# Mutating a minibinder against a *Smithella* HEPN domain protein

The surface covered by the binder is a stretch of helices and neighboring loops, mixing aromatic, aliphatic and charged side chains, on a HEPN domain-containing protein from an unclassified *Smithella*. Every structure and binding outcome here was computed, and none was measured.

Target sequence: MEAHVEYWLTQSDNDLPVAESMLGNGHYTWCLFIGHLVLEKLFKAIYVREHQKIAPRIHDLVKLAKSTSLNLSDEQLVFLSEVSDFSMEGRYPDEKNQFARKCDKQFAMDYLRRIKEMRSWLRKQIEK

Starting minibinder: NKIEMILDAAYFAYWLVSKGYSVEEAKEKIKNSELDEKQKKLTIEFVEKLADHDNFIEILQFFIKKYNQ

In silico complex, binder last:
């Protein structure tokens, strides 16, 4: 199962530059969607290490976090809920338009910064 | 353009899987959508790949390589 842990860690590391490239090219909704995948893969790595089982096919970050032994603050859980919503918003034409309108450059930069902060925190937990 | 079509198909397919639709339910949702037939086909292909693989970015890169040549 350690090979699966390293797989998810490596794939998460590979996704972060992609999210940053999307931001740099003005693809703000894609930036935050891929940022969500960065965190998802970190939670899956933690799940695999703790359970010695393949990661569940869950994309909701709060559900994934709660499947681990991590002690997340209420603020961290609210943030994960917001980021999970980015991956679900805007797929229907009306919802897509609403999220796309609020997801400008500053919005994406702020949330990507917060995603990177959460990533740093998660990586420290993994190294314990 | 072709990259935008691939990205749109990937996003819709990911959304359907994340909602918990079965492959068959997702295909039916796609068939009943307002998408053109080319977009429907591509989105269905993504749904099928997502059912077997748990790495969205690898799947996306596979389709970009396959269809952007």
């Amino acid at each position: 199962m350690e090979a699966h842990v390293e797989y998810w860690l490596t794939q998460s590391d590979n996704d972060l530059p992609v999210a940053e490239s999307m931001l740099g090219n003005g693809h703000y909704t894609w930036c935050l969607f891929i940022g969500h995948l960065v965190l998802e893969k970190l939670f899956k790595a933690i799940y695999v290490r703790e359970h010695q089982k393949i990661a569940p096919r869950i994309h909701d970050l709060v559900k994934l976090a709660k499947s681990t032994s991590l002690n997340l603050s209420d603020e961290q859980l609210v943030f994960l809920s917001e980021v999970s919503d980015f991956s679900m918003e805007g797929r229907y034409p009306d919802e897509k338009n609403q999220f796309a309108r609020k997801c400008d450059k500053q919005f994406a930069m702020d949330y990507l910064r917060r995603i990177k902060e959460m990533r740093s925190w998660l990586r420290k937990q993994i190294e314990k | 353009n072709k990259i935008e079509m691939i990205l749109d198909a990937a996003y819709f397919a990911y959304w359907l899987v994340s909602k918990g639709y079965s492959v068959e339910e997702a295909k039916e949702k796609i068939k009943n959508s307002e998408l053109d037939e080319k977009q429907k086909k591509l989105t269905i292909e993504f749904v099928e790949k997502l059912a077997d693989h748990d790495n969205f970015i690898e799947i996306l890169q596979f389709f970009i390589k396959k269809y952007n040549q």

The 69-residue starting design had no reliably predicted position on the target. Each mutant was built on the current lead, the best design up to that point, and compared with it.

## W15→R

The W15→R form of the binder was predicted to grip the target about as tightly as the start. Neither the tryptophan nor the positively charged arginine in helix 1 gave a trustworthy complex, so there were no contacts to interpret. The start remained the lead.

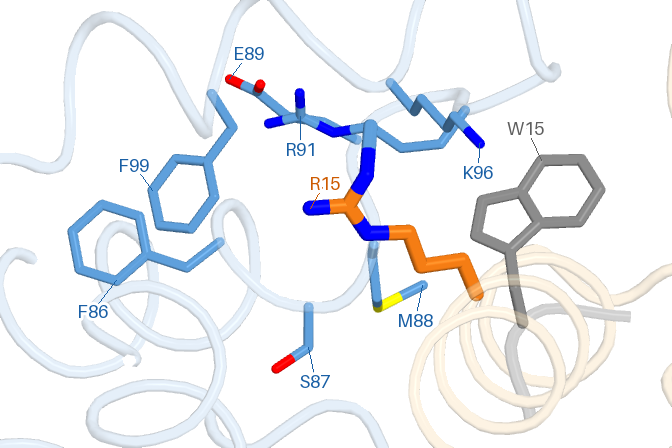
Binder W15→R near target M88, E89 and R91, with the old side chain gray, the new one orange and target residues blue. In every panel, a dashed line is a polar contact in that particular model; a bond that most other predictions lack is treated as absent in the text.

## D8→E/D52→E

D8→E/D52→E left the modelled complex about as stable as before. These mutations lengthened acidic side chains in helices 1 and 3 without changing their charge. The binder's placement stayed uncertain, and neither was kept.

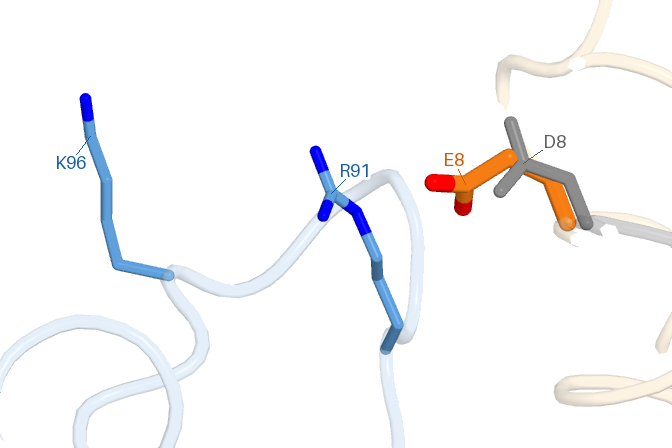
Binder D8→E with target R91 and K96.

## N55→D

For N55→D, the predicted consequence was a gain in complex formation. The binder now docked convincingly, with D55, in the loop before helix 4, lying against target Q11 and forming a salt bridge with target K41. Aspartate is nearly the same shape as asparagine, so the new charge probably mattered, outweighing repulsion from the target's nearby D15. This became the current lead.

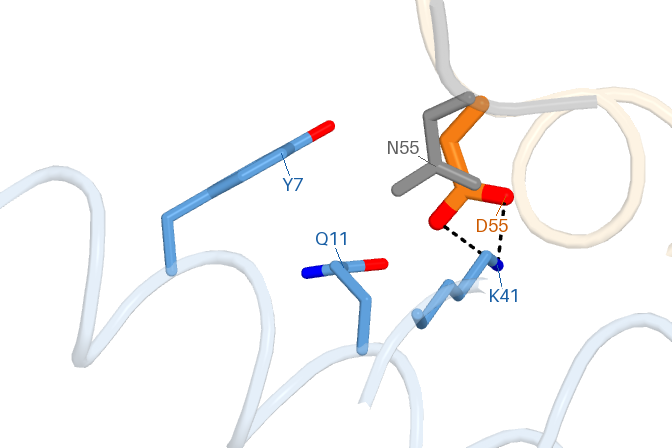
Binder N55→D with target Y7, Q11 and K41.

## I3→L/L7→K/Y11→F

The I3→L/L7→K/Y11→F mutant's predicted grip was looser, and it was dropped. In the lead's helix 1, I3 grazed target H27, L7 rested on target H27 and W30, and Y11 met target W30, M88, Y92 and K96. The mutant could not be placed reliably. Putting a charge where leucine had covered aromatic rings is a plausible cause, but it was not tested alone.

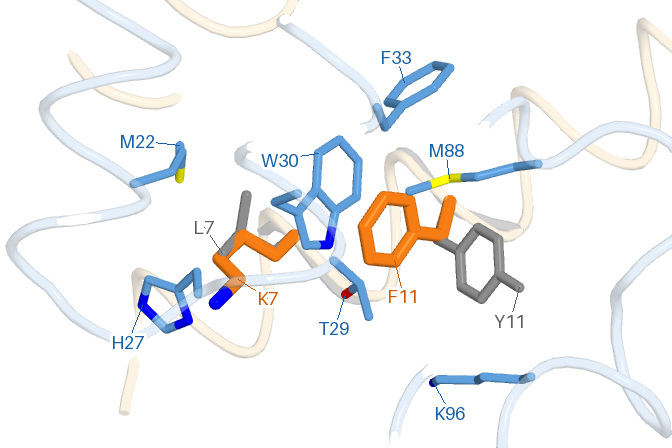
Binder Y11→F and L7→K, overlaid on the earlier design's pose, with target H27, W30, M88 and K96.

## Y11→Q/S18→T

The model suggested that Y11→Q/S18→T enhanced recognition of the target. The smaller glutamine kept the contact with target M88 and exchanged the tyrosine's other partners for P93. Further along helix 1, serine had only brushed target E89, whereas threonine sat against it and hydrogen-bonded to the target's G90 backbone. Binder Y14 also reached target E89. Either mutation might have improved the fit to this loop, and both were carried forward.

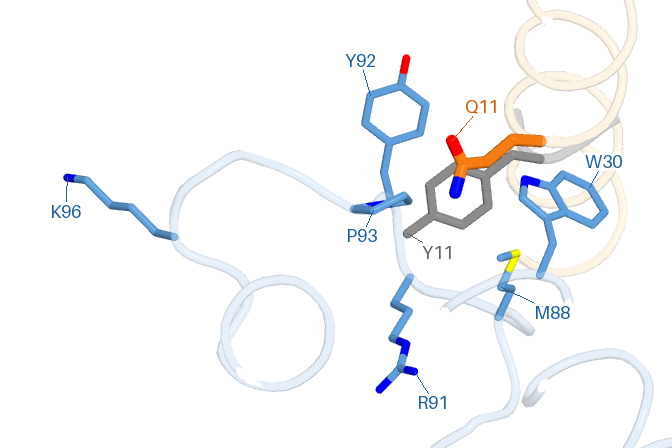
Binder Y11→Q with target W30, M88, Y92, P93 and K96.

## D55→A/F56→V/L60→V

The D55→A/F56→V/L60→V mutant was predicted to hold the target far less tightly and was discarded. Alanine lost the salt bridge to target K41 and the hydrogen bond to target Q11. In helix 4, V56 met target L37 in place of W30 and F33, while V60 fell away from target W30. The binder shifted, and its new contacts, including one from Y14 to target E40, apparently could not replace the lost polar and hydrophobic ones.

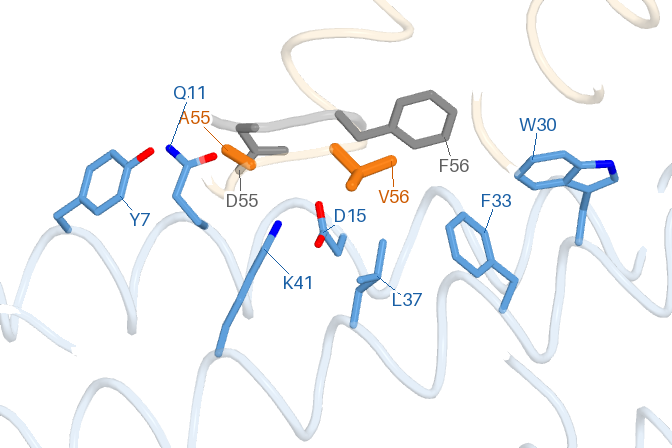
Binder D55→A and F56→V with target Q11, W30, F33, L37 and K41.

## Q11→W/F46→L

Q11→W/F46→L made little difference to the complex's computed stability, so the lead stood. Tryptophan traded target M88 and P93 for T29 and W30, and binder T18 lost its hydrogen bond to the target backbone. Position 46, in helix 3, had no persistent target contact either way. The new aromatic packing may have offset the losses.

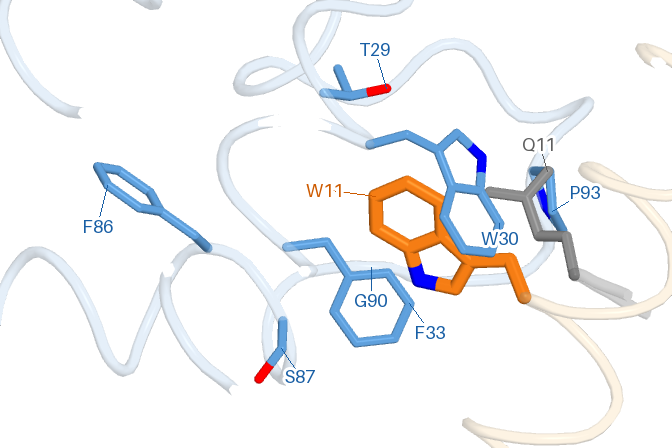
Binder Q11→W with target T29, W30 and P93.

## Q61→M

Q61→M brought a predicted gain in binding and entered the lead. Both side chains lay against target V18 from helix 4. With the partner unchanged, the likely explanation is chemical: a flexible, nonpolar methionine suits a valine surface better than a polar amide does.

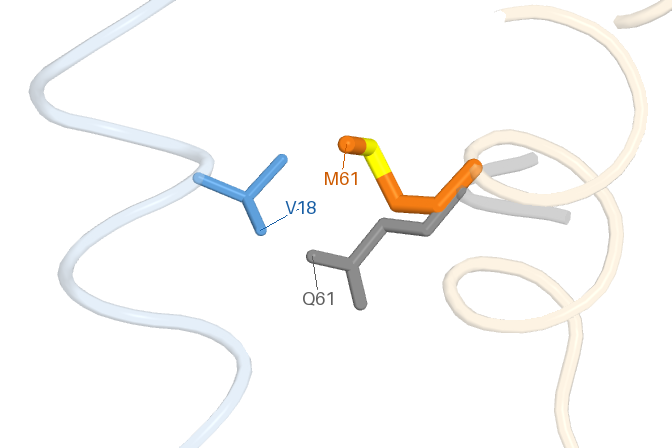
Binder Q61→M with target V18.

## Y14→F/M61→I

With Y14→F/M61→I, the modelled grip was much looser, and the pair was rejected. Binder Y14 had lain across target F33, M88 and E89, and M61 on target V18, but the mutant had no dependable docking position. The missing hydroxyl, the stiffer branched isoleucine or both could have been responsible.

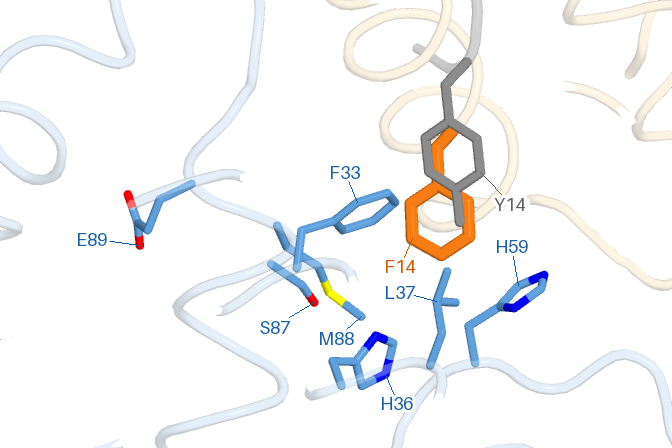
Binder Y14→F with target F33, H59, M88 and E89.

## I3→T

The model suggested that I3→T hardly affected recognition. Near the start of helix 1, isoleucine and threonine both only skimmed target H27, so there was probably little hydrophobic contact to lose. The lead was unchanged.

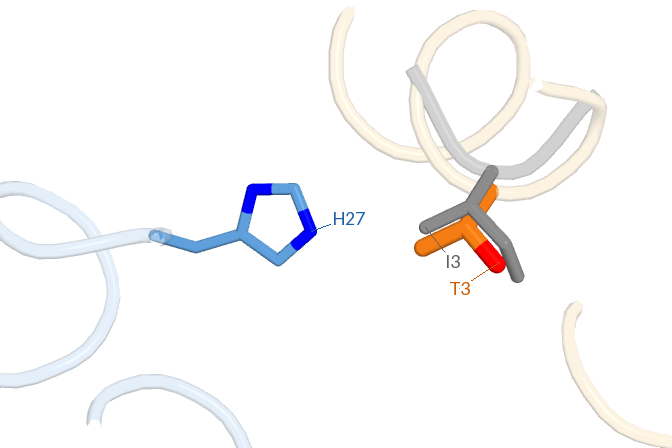
Binder I3→T with target H27.

## A10→S

The A10→S binder was predicted to grip far less tightly and was set aside. Alanine in helix 1 had nestled against target W30, which serine only grazed. The binder moved: despite new contacts elsewhere, its L7 left target H27, its Q11 left M88 and its Y14 left E89. A hydroxyl may be hard to accommodate so close to the tryptophan ring.

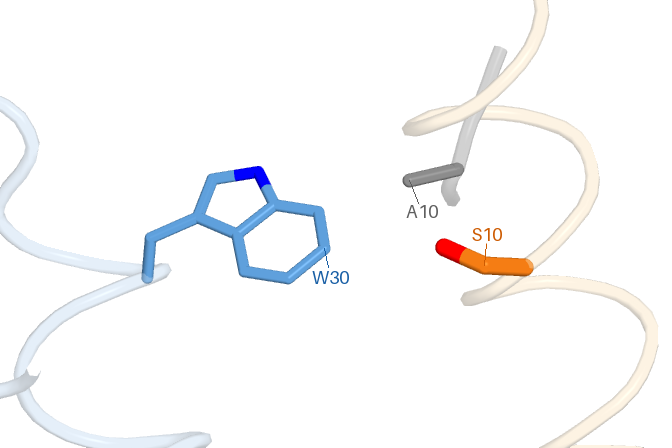
Binder A10→S with target W30.

## I64→V

I64→V strongly destabilized the modelled complex and was not kept. Isoleucine in helix 4 had made only glancing contact with target M22, and valine lost it. Binder Q11 and Y14 also came off target M88, and Y14 off E89. So light a contact hardly explains the size of the loss; I64 may instead help hold the binder's helices in register.

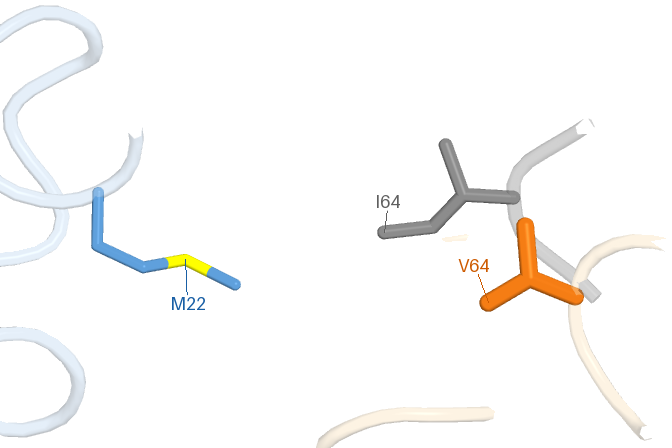
Binder I64→V with target M22.

## I3→T/I57→V

The predicted consequence of I3→T/I57→V was better complex formation, and both mutations joined the lead. T3 still just brushed target H27. In helix 4, V57 kept the contacts with target D15, V18 and I34 but gave up L37, while binder Q11 gained target W30. Since I3→T alone had been neutral on the same lead, I57→V probably made the difference, perhaps by letting the helix sit closer.

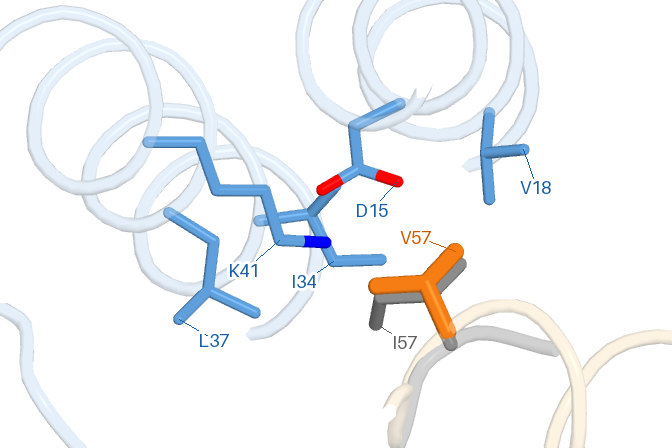
Binder I57→V with target D15, V18, I34 and L37.

## A26→S

The A26→S mutant's predicted grip was essentially no tighter or looser. This helix 2 position made no lasting contact with the target as either residue, consistent with a site outside the interface. The lead kept its alanine.

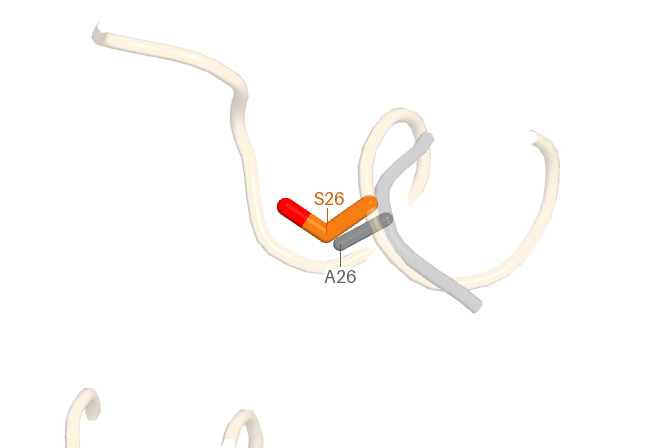
Binder A26→S, with no target residue close enough to draw.

## Y14→D/E58→M

The model suggested that Y14→D/E58→M severely hindered recognition, and the pair was dropped. D14 formed a salt bridge with target R91 but abandoned the tyrosine's contacts with target F33, M88 and E89. In helix 4, methionine could not reproduce E58's hydrogen bond to target Q11. Binder Q11 and T18 also slipped off target M88 and E89, respectively. The new ion pair apparently could not pay for all this.

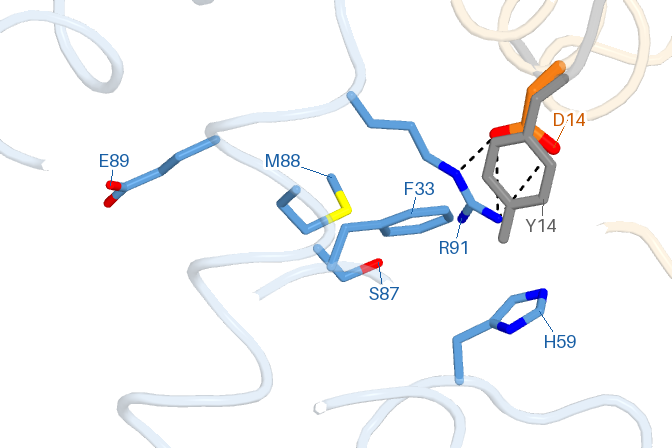
Binder Y14→D with target F33, M88, E89 and R91.

## I6→V/A10→G/L35→K

The I6→V/A10→G/L35→K form was predicted to bind more tightly and became the current lead. Position 6 in helix 1 stayed clear of the target, and glycine touched target W30 more lightly than alanine had. Loop residue K35 hydrogen-bonded to target Y92, where leucine had made no stable contact. That bond is an appealing explanation, though no mutant isolated it. Glycine, unlike serine, put no hydroxyl beside the tryptophan, which may be why it was tolerated.

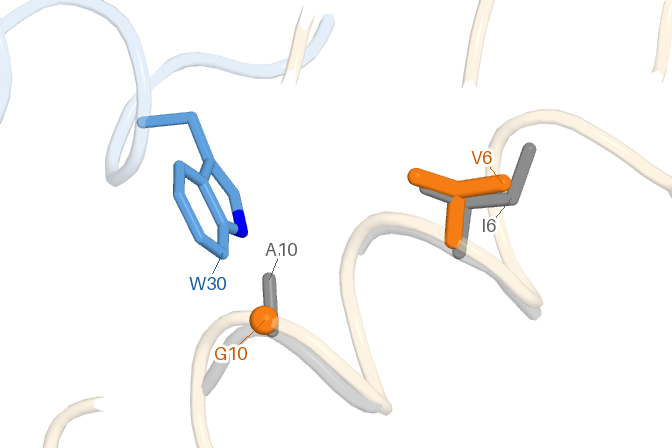
Binder A10→G and I6→V with target W30.

## Y14→F/D55→L

Y14→F/D55→L greatly destabilized the predicted complex, and the lead stood. Phenylalanine preserved the contacts with target F33, M88 and E89, but L55 lost the bonds to target K41 and Q11 and merely grazed target Y7 and Q11. The contacts point to position 55, although both mutants containing Y14→F fared badly, so the tyrosine hydroxyl may matter too.

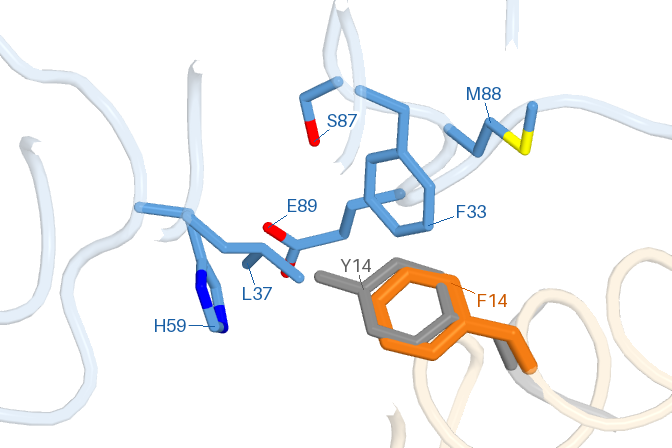
Binder Y14→F with target F33, M88 and E89.

## Q11→F/Y14→M

Q11→F/Y14→M meant a large loss in predicted binding and was rejected. Binder Q11 had by now been contacting target W30, M88, Y92 and K96; phenylalanine kept only W30 and added G90. M14 just skimmed target F33, while binder W15 and T18 lost target G90 and E89, respectively. Together, the mutations seem to have loosened helix 1 from the target's loop.

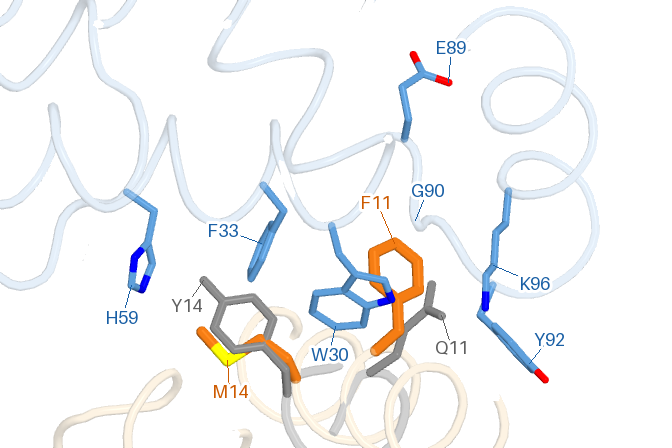
Binder Q11→F and Y14→M with target W30, F33, E89, Y92 and K96.

## What this target wants from a binder

The best design was the lead that emerged from I6→V/A10→G/L35→K. It carried I3→T/I6→V/A10→G/Y11→Q/S18→T/L35→K/N55→D/I57→V/Q61→M, had a confidently modelled interface and was predicted to bind far better than the start.

Final minibinder: NKTEMVLDAGQFAYWLVTKGYSVEEAKEKIKNSEKDEKQKKLTIEFVEKLADHDDFVEILMFFIKKYNQ

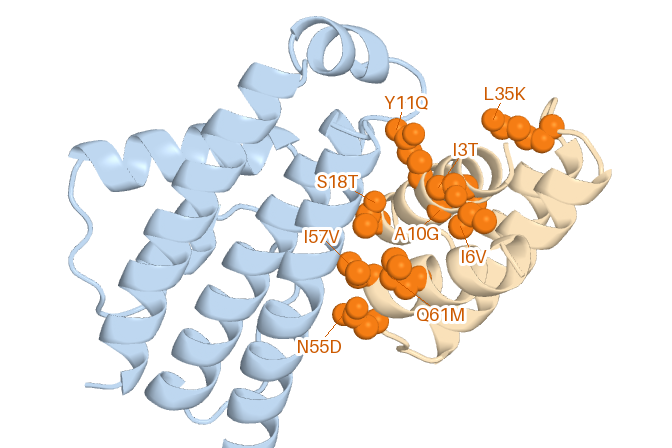
The final complex, with the target pale blue, the binder pale orange and side chains that differ from the start as orange spheres.

The predictions favor a hydrophobic center around target W30 and F33, covered by binder L7, F56 and L60, with an alanine or glycine at binder position 10. Beside it, they favor valine at 57 and methionine at 61 against target V18, and a full-length isoleucine at 64.

Along the target's loop from M88 to Y92, the favored binder has Q11, F12, Y14, W15 and T18, with K35 hydrogen-bonding to target Y92. Position 11 accepted either glutamine or tryptophan, whereas every mutant replacing Y14 did much worse, though always alongside another mutation. At the polar edge, the predictions favor aspartate at binder position 55, facing target K41 and Q11, with binder E58 also bonding to that glutamine.

They argue against serine at 10, valine at 64 and, less directly, an uncharged residue at 55, a charge at 7 or smaller side chains at 56 and 60. Mutations at peripheral positions 3 and 26 changed little on their own.